User: The target is a bacterial four helix bundle protein, and the binder is a nanobody, each numbered sequentially along its chain.

Target: MDKADKFDLERRTTKFGVAAIRFCQTVSSSPVTVPLLTQLVRAATSIGANYAEANDAESPRDFRHKIGICRKESRECKHWLTMLAAAVPTRRAEMRELWQEAKELNLIFGAALRTLDRKQRED

Starting nanobody: QVQLVESGGGSVQPGESLRLSCQASGRTDGIWRMAWYRQAPGKQRELVARISRQGFIAYGDSAWGRFTISRDNTRNTVYLQMTSLNVEDTAVYYCNGLKAVSDDLDDNEEYWGRGTQVTVSS

Here is the predicted structure of the unmutated complex.
Amino acid sequence: MDKADKFDLERRTTKFGVAAIRFCQTVSSSPVTVPLLTQLVRAATSIGANYAEANDAESPRDFRHKIGICRKESRECKHWLTMLAAAVPTRRAEMRELWQEAKELNLIFGAALRTLDRKQRED
Amino acid sequence: QVQLVESGGGSVQPGESLRLSCQASGRTDGIWRMAWYRQAPGKQRELVARISRQGFIAYGDSAWGRFTISRDNTRNTVYLQMTSLNVEDTAVYYCNGLKAVSDDLDDNEEYWGRGTQVTVSS
Repeated sequence: MDKADKFDLERRTTKFGVAAIRFCQTVSSSPVTVPLLTQLVRAATSIGANYAEANDAESPRDFRHKIGICRKESRECKHWLTMLAAAVPTRRAEMRELWQEAKELNLIFGAALRTLDRKQRED
Repeated sequence: QVQLVESGGGSVQPGESLRLSCQASGRTDGIWRMAWYRQAPGKQRELVARISRQGFIAYGDSAWGRFTISRDNTRNTVYLQMTSLNVEDTAVYYCNGLKAVSDDLDDNEEYWGRGTQVTVSS
């Protein structure tokens, strides 16, 4: 992953977390929605936080670990958005965009992990 | 059901700029992502840029740093500002749109425009 890809992805993951926050702020609180919104915000904001830490990693093992967390949190965002779509069906259009972005981030981090694992085998 | 019409293509010299437009018409409710693809002679069609209604953007490798995608949701129009054009940018540029077709978050219908030719030559 070169320097330009790192910078673009850091901005992109930050934008995703902000979009998730803004969406959640507009959803009415209830005993059903509060726990789902809490989980979505945690997972969505964790992606960018862990990616920023990956960019400052001091070893390849540490870098791989942080990318693994990004992949897991991206997948988790998809789950919470699916749950929220059941809970608040009138807001599906906004959730679709977030869901798709989470899916794409998950794929990017999965590909990064496969590349890192391939390089280790070549060593 | 949905028609995508590209405009703004043409012939330019290396180093010049072009702005492509694509307008969606028809039953456009539910179109949530629009994109530009291109296909050069003898090559596979490739993503240039895409943008969602909320402004999630991704660029293909060839466009990064030189092209800018933007979107006017009130006019159902997407733009591609292309700068520092070179001969390798010669291609037919296609507008693409995704429309939601069910309650499932991953269920979409895809639409394509007819394309607009961009030619860069000295």

Reply: Every structure and binding outcome here is a computed prediction, not a measurement.

User: What does Arg33Tyr + Arg50Tyr + Ser52Lys + Leu105Glu do to the nanobody? Both arginines form salt bridges with target Glu104, Ser52 hydrogen-bonds to target Glu97, and Leu105 rests against target Leu81, Ala85, Arg96 and Trp99.

Reply: Computed binding goes down sharply, with no reliable placement on the target. Removing salt bridges and putting a charge into a largely hydrophobic patch could both contribute.

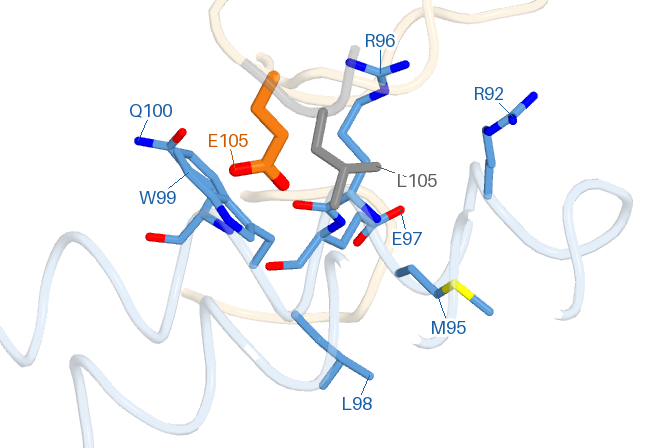
Leu105Glu overlaid on the earlier pose near Arg96 and Trp99, with the old side chain gray, the new one orange and target residues blue. In every panel, a dashed line is a polar contact in that particular model; the discussion ignores those that don't recur across predictions.

User: And Gly55Ser + Ala100Leu? Gly55's backbone hydrogen-bonds to target Lys15, and Ala100 touches target Arg96.

Reply: This is expected to reduce affinity, and the pose is uncertain. Either small residue may sit where there is little spare room.

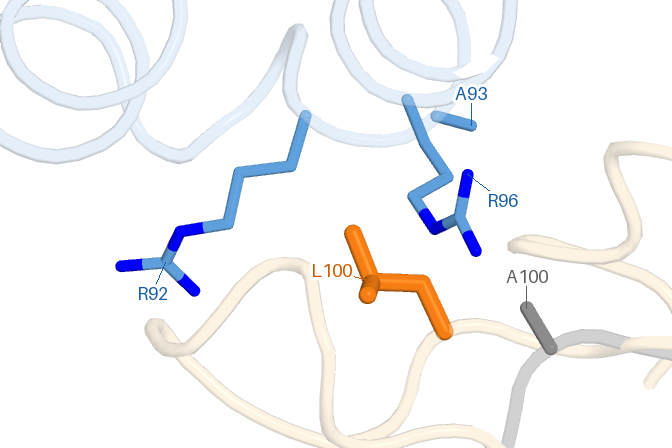
Ala100Leu beside target Arg92, Ala93 and Arg96.

User: What about Arg33Asn + Gln54Ser + Phe56Asn + Leu105Glu? Besides the Arg33 and Leu105 contacts, Gln54 bonds to target Glu94 and Glu97, while Phe56 lies against target Lys15, Phe16, Ala19, Glu97, Leu98 and Glu101.

Reply: Computed binding goes down steeply, and no dependable complex emerges. Making both Phe56 and Leu105 polar probably sacrifices much of the hydrophobic contact.

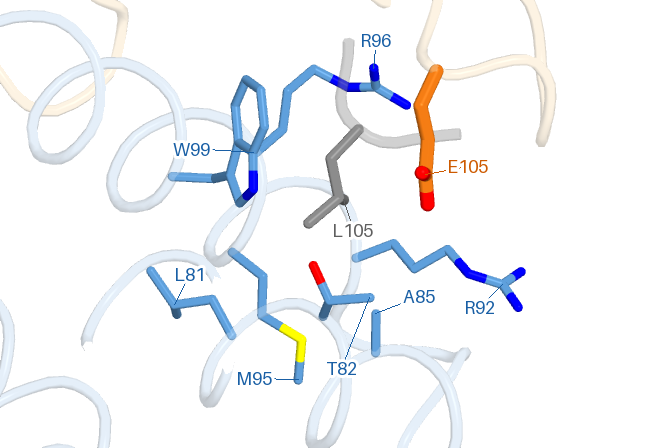
Leu105Glu overlaid on the earlier pose, among target Leu81, Ala85 and Trp99.

User: How does Ile57Tyr + Ser102Tyr + Leu105Asn + Asp106Gly fare? Ile57 has no lasting contact, Ser102's backbone bonds to target Arg96, and Leu105 and Asp106 both touch target Trp99.

Reply: It is expected to reduce affinity greatly. The pose is unresolved, though losing both side chains that meet Trp99 is a plausible cause.

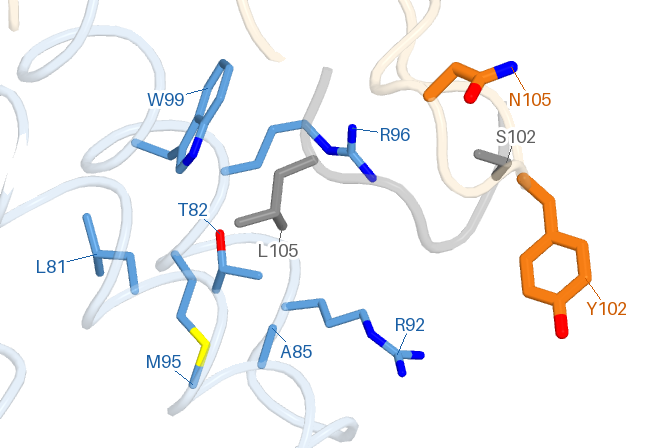
Leu105Asn + Ser102Tyr overlaid on the earlier pose, near target Arg96 and Trp99.

User: Take Ser102Met + Asp103Ser. In the CDR3 loop, Ser102 bonds to target Arg96 and Asp103 forms a salt bridge with target Arg92.

Reply: Computed binding goes down a long way, without a trustworthy pose. Serine cannot offset Arg92's charge, which may matter, but the methionine could also be responsible.

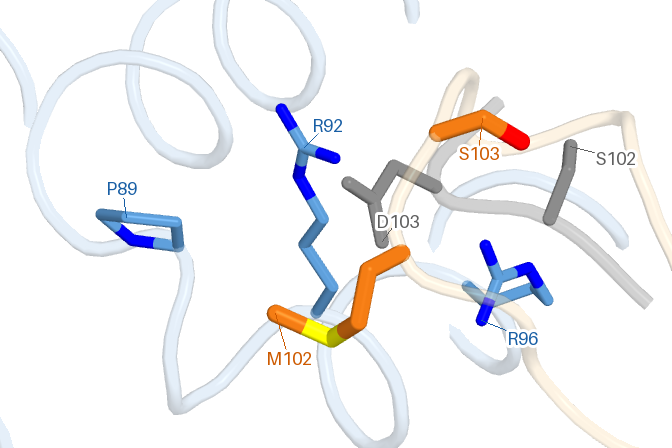
Asp103Ser + Ser102Met near target Arg92 and Arg96.

User: What if those same neighbors of Arg96 and Arg92 become aromatic, with Ser102Tyr + Asp103Phe?

Reply: That candidate is expected to reduce affinity, and its placement is unclear. Rings can stack against arginine, but any such benefit apparently fails to replace the original polar pair.

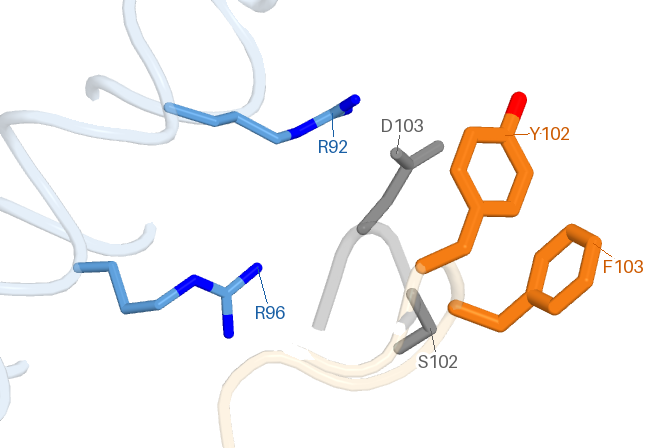
Ser102Tyr + Asp103Phe overlaid on the earlier pose, by target Arg92 and Arg96.

User: And Arg50Thr + Arg53Gln + Ser102Ile + Asp103Val? Arg50 pairs with target Glu104 while close to target Arg12, Arg53's backbone bonds to target Glu97, and the other two meet Arg96 and Arg92.

Reply: Computed binding goes down markedly, with no settled pose. Losing charge pairs in both CDR2 and CDR3 may outweigh any relief of repulsion from Arg12.

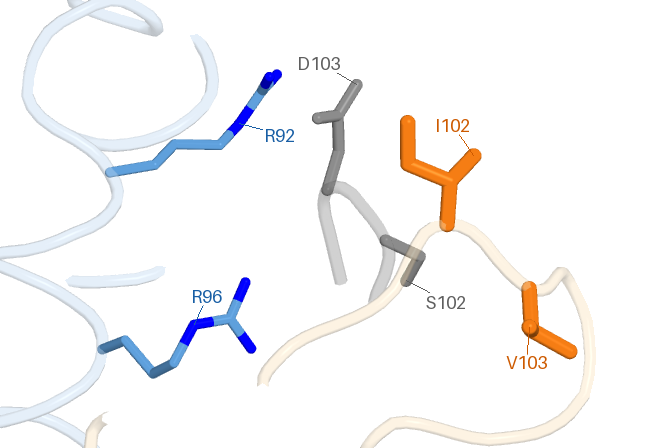
Asp103Val + Ser102Ile overlaid on the earlier pose, facing target Arg92 and Arg96.

User: Consider Ser52Leu + Arg53Lys + Asp103Leu + Leu105Gly. The first two bond to target Glu97, Asp103 pairs with target Arg92, and Leu105 covers the patch around target Trp99.

Reply: These are expected to reduce affinity severely. No credible pose results, perhaps because the serine hydroxyl, the aspartate charge and the leucine's bulk disappear together.

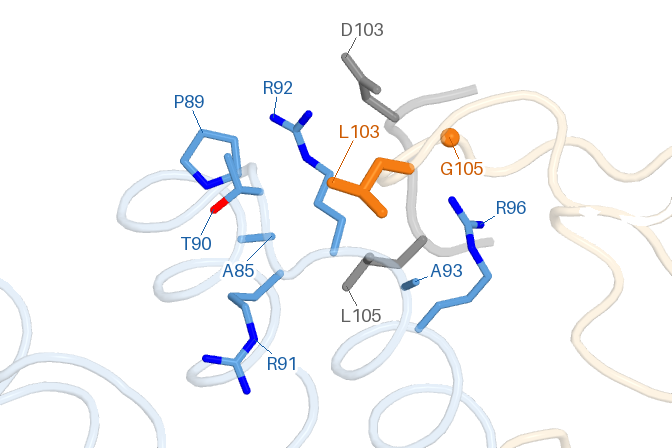
Leu105Gly + Asp103Leu overlaid on the earlier pose, near target Ala85, Arg92 and Arg96.

User: What comes of Ser52Lys + Ala100Trp, where the serine meets target Glu97 and the alanine meets target Arg96?

Reply: Computed binding goes down heavily, and the nanobody has no convincing position. Lysine could in principle pair with glutamate, but either enlarged side chain may crowd the helix. The starting design remains the incumbent.

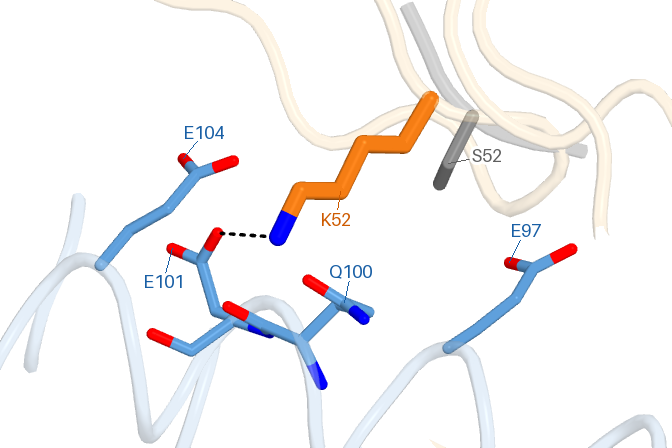
Ser52Lys near target Glu97, Gln100 and Glu101.

User: How about Arg53Gly + Ala58Asn? Arg53 bonds to target Glu97 through its backbone, and Ala58 makes no persistent contact.

Reply: This is expected to enhance affinity, making it the incumbent. Gly53 keeps the backbone bond, suggesting the arginine side chain is dispensable, and Asn58 grazes target Arg12 and Glu101. These contacts do not clearly explain the gain.

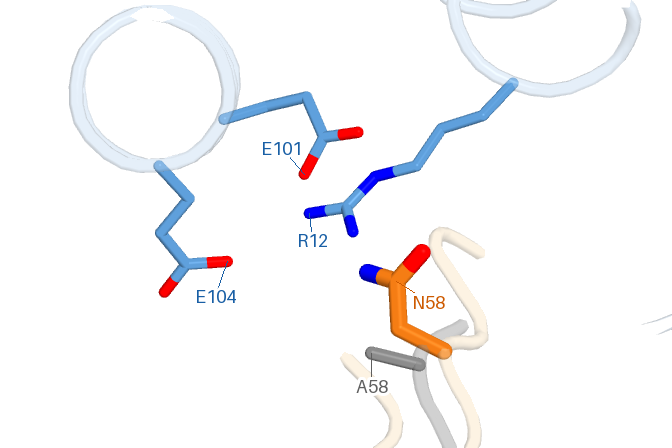
Ala58Asn near target Arg12, Glu101 and Glu104.

User: From there, what does Arg50Gly + Asn58Leu do? Arg50 pairs with target Glu104 near Arg12, which Asn58 only brushes.

Reply: Computed binding goes down, so the incumbent stands. Leu58 settles against Arg12, but Gly50 makes no lasting contact, and binder Asp104 loses its backbone bond to target Arg96. The missing salt bridge may cost more than the leucine adds.

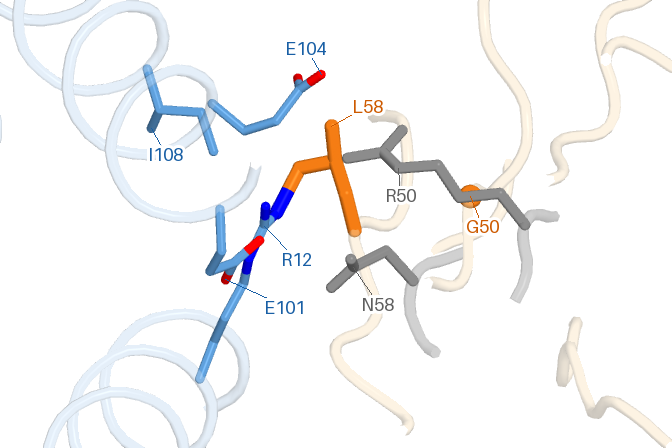
Asn58Leu + Arg50Gly near target Arg12, Glu101 and Glu104.

User: And Asp29Glu + Leu105Phe? Asp29 has no regular target partner, while Leu105 now sits among target Leu81, Ala85, Arg92, Met95, Arg96 and Trp99.

Reply: Computed binding goes up, and this becomes the incumbent. Phe105 keeps those neighbors and makes backbone hydrogen bonds to target Arg96 and Gln100. Binder Asp106 gains a salt bridge with target Lys103 and binder Asn108 bonds to Arg96, though Asp103 loses a backbone bond to Arg92. The ring plausibly fills the patch better, since Glu29 finds no partner, but neither mutation is tested alone.

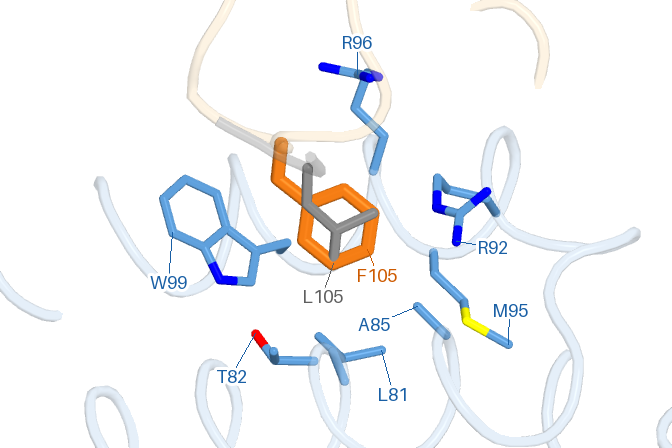
Leu105Phe among target Leu81, Ala85, Met95 and Trp99.

User: What about Gly53Glu + Asp106Tyr? Gly53's backbone bonds to target Glu97, and Asp106 touches target Trp99 while pairing with Lys103.

Reply: The pair is expected to reduce affinity substantially. Glu53 keeps the bond but brings negative charge close to Glu97. Tyr106 still touches Trp99 without the salt bridge, and Phe105 loses its bond to Gln100. Both mutations look electrostatically unfavorable.

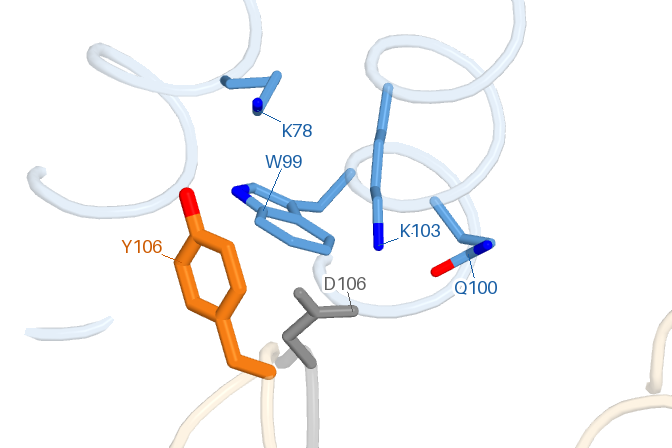
Asp106Tyr beside target Trp99, Gln100 and Lys103.

User: Consider Thr28Ile + Gly53Arg + Gln54Leu + Asn58Lys. Thr28 has no stable contact, Gly53 bonds to target Glu97, Gln54 lies against target Glu94 and Glu97, and Asn58 skims target Arg12 and Glu101.

Reply: Together they are expected to enhance affinity, giving a new incumbent. Arg53 and Leu54 keep backbone bonds to Glu97, and Leu54 rests on both glutamates. Ile28 has no partner, Lys58 sits near the like-charged Arg12, and the Phe105 contact with Ala85 and Asn108 bond to Arg96 disappear. Added positive charge may suit the nearby glutamates, but the contacts leave the gain unexplained.

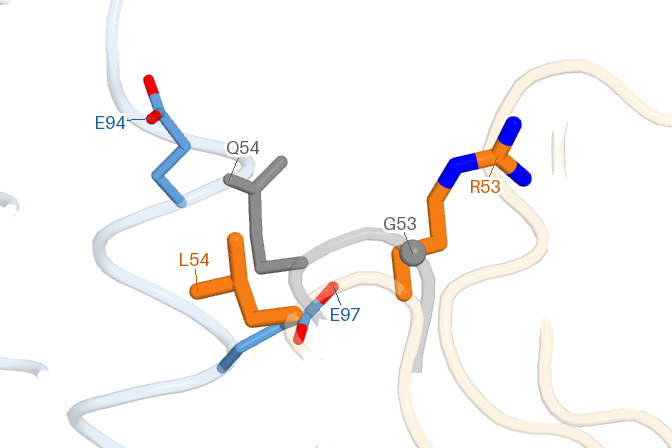
Gln54Leu + Gly53Arg beside target Glu94 and Glu97.

User: What happens with Asp106Leu + Asp107Glu? Asp106 now touches target Trp99, hydrogen-bonds to Gln100 and pairs with Lys103, while Asp107 just reaches target Arg96.

Reply: Computed binding goes down sharply, leaving the pose in doubt. Leucine can make neither of Asp106's polar interactions, which seems a likelier cause than the conservative mutation next door.

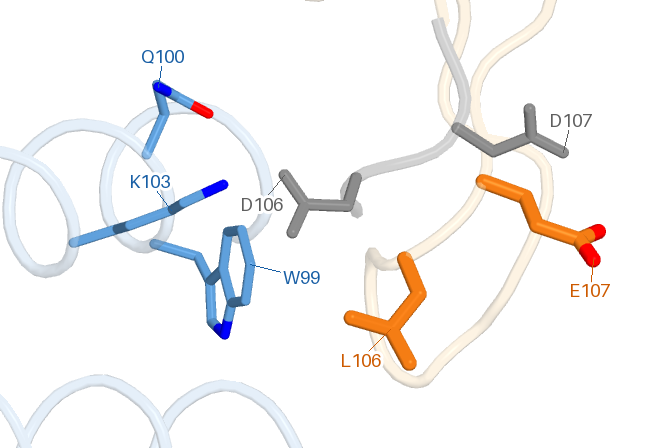
Asp106Leu + Asp107Glu near target Trp99, Gln100 and Lys103.

User: And Ser52Pro + Ser102Thr? Ser52 hydrogen-bonds to target Glu97, and Ser102's backbone to target Arg96.

Reply: This is expected to reduce affinity. Thr102 preserves its bond, whereas Pro52 merely touches Glu97. The Ala85 contact and Asn108 bond return, but Asp106 loses its bond to Gln100. The missing serine hydroxyl at 52 may be part of the cost.

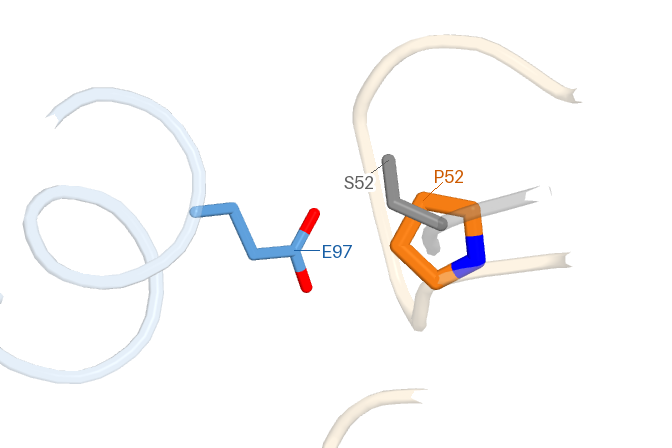
Ser52Pro next to target Glu97.

User: How does Leu54Pro + Ser102Asn + Asp103Glu + Asn108Glu compare? Leu54 and Ser102 make backbone bonds to target Glu97 and Arg96 respectively, Asp103 pairs with target Arg92, and Asn108 lightly touches Arg96 and Gln100.

Reply: Computed binding goes down considerably, and no reliable pose forms. Proline lacks a backbone hydrogen to donate and could distort CDR2. Glu103 keeps its charge, so that alone cannot rescue this combination.

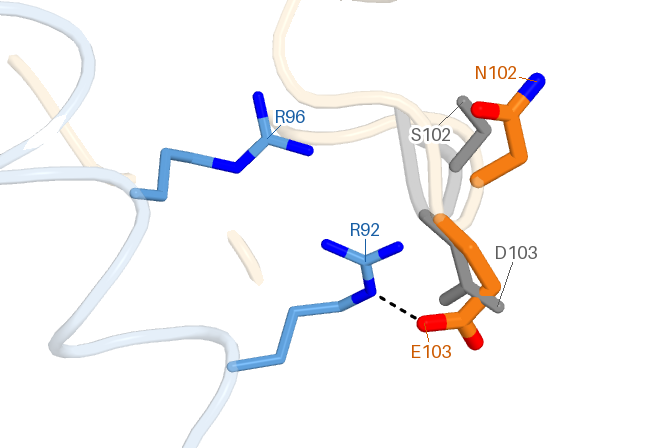
Asp103Glu + Ser102Asn near target Arg92 and Arg96.

User: What about Asp104Leu + Asp106Leu? Asp104's backbone bonds to target Arg96, and Asp106 engages target Trp99, Gln100 and Lys103.

Reply: It is expected to reduce affinity strongly. Leu104 retains the backbone bond and Leu106 still touches Trp99, but the links to Gln100 and Lys103 vanish, as does Phe105's bond to Gln100. Regained contacts with target Lys15 and Ala85 evidently do not compensate. This again points to a need for aspartate at 106.

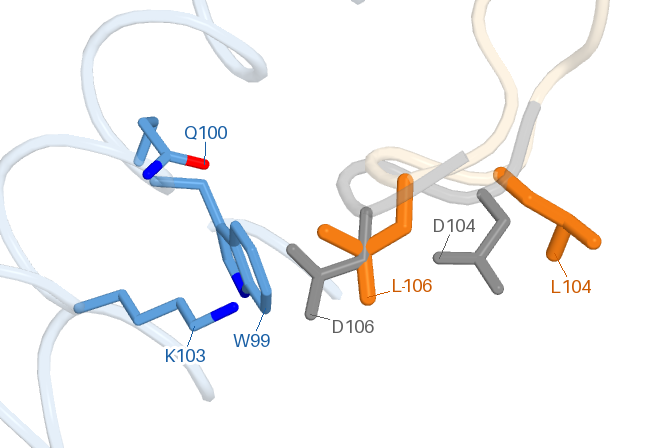
Asp106Leu + Asp104Leu near target Trp99, Gln100 and Lys103.

User: Which design comes out best overall?

Reply: The incumbent carrying Thr28Ile + Asp29Glu + Gln54Leu + Ala58Lys + Leu105Phe, with Arg53 restored. Its computed binding is far above the start's, and its interface is predicted with confidence.

Final nanobody: QVQLVESGGGSVQPGESLRLSCQASGRIEGIWRMAWYRQAPGKQRELVARISRLGFIKYGDSAWGRFTISRDNTRNTVYLQMTSLNVEDTAVYYCNGLKAVSDDFDDNEEYWGRGTQVTVSS

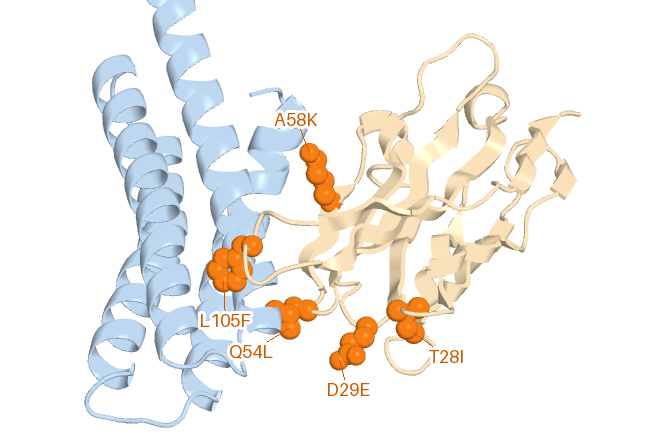
The final complex, with the target pale blue, the binder pale orange and side chains that differ from the start as orange spheres.

User: So what does this target want from a binder?

Reply: The predictions favor two hydrophobic anchors: binder Phe56 against target Phe16, Ala19 and Leu98, and binder Phe105 against target Leu81, Met95 and Trp99. Around them they favor matched charges, with binder Arg33 and Arg50 facing target Glu104, Asp103 facing target Arg92, and Asp106 facing target Lys103.

Binder Trp32 lies along the helix bearing Arg96 and Glu97. Ser52 and the backbone at 53 and 54 bond to Glu97, while the backbone at 102, 104 and 105 bonds to Arg96. Small residues appear preferable at 52, 55, 100 and 102.

The predictions disfavor polar residues or glycine at 105, polar replacement of Phe56, negative charge at 53, and trading salt bridges for hydrophobic bulk. Since every candidate combines mutations, each of these preferences remains an inference.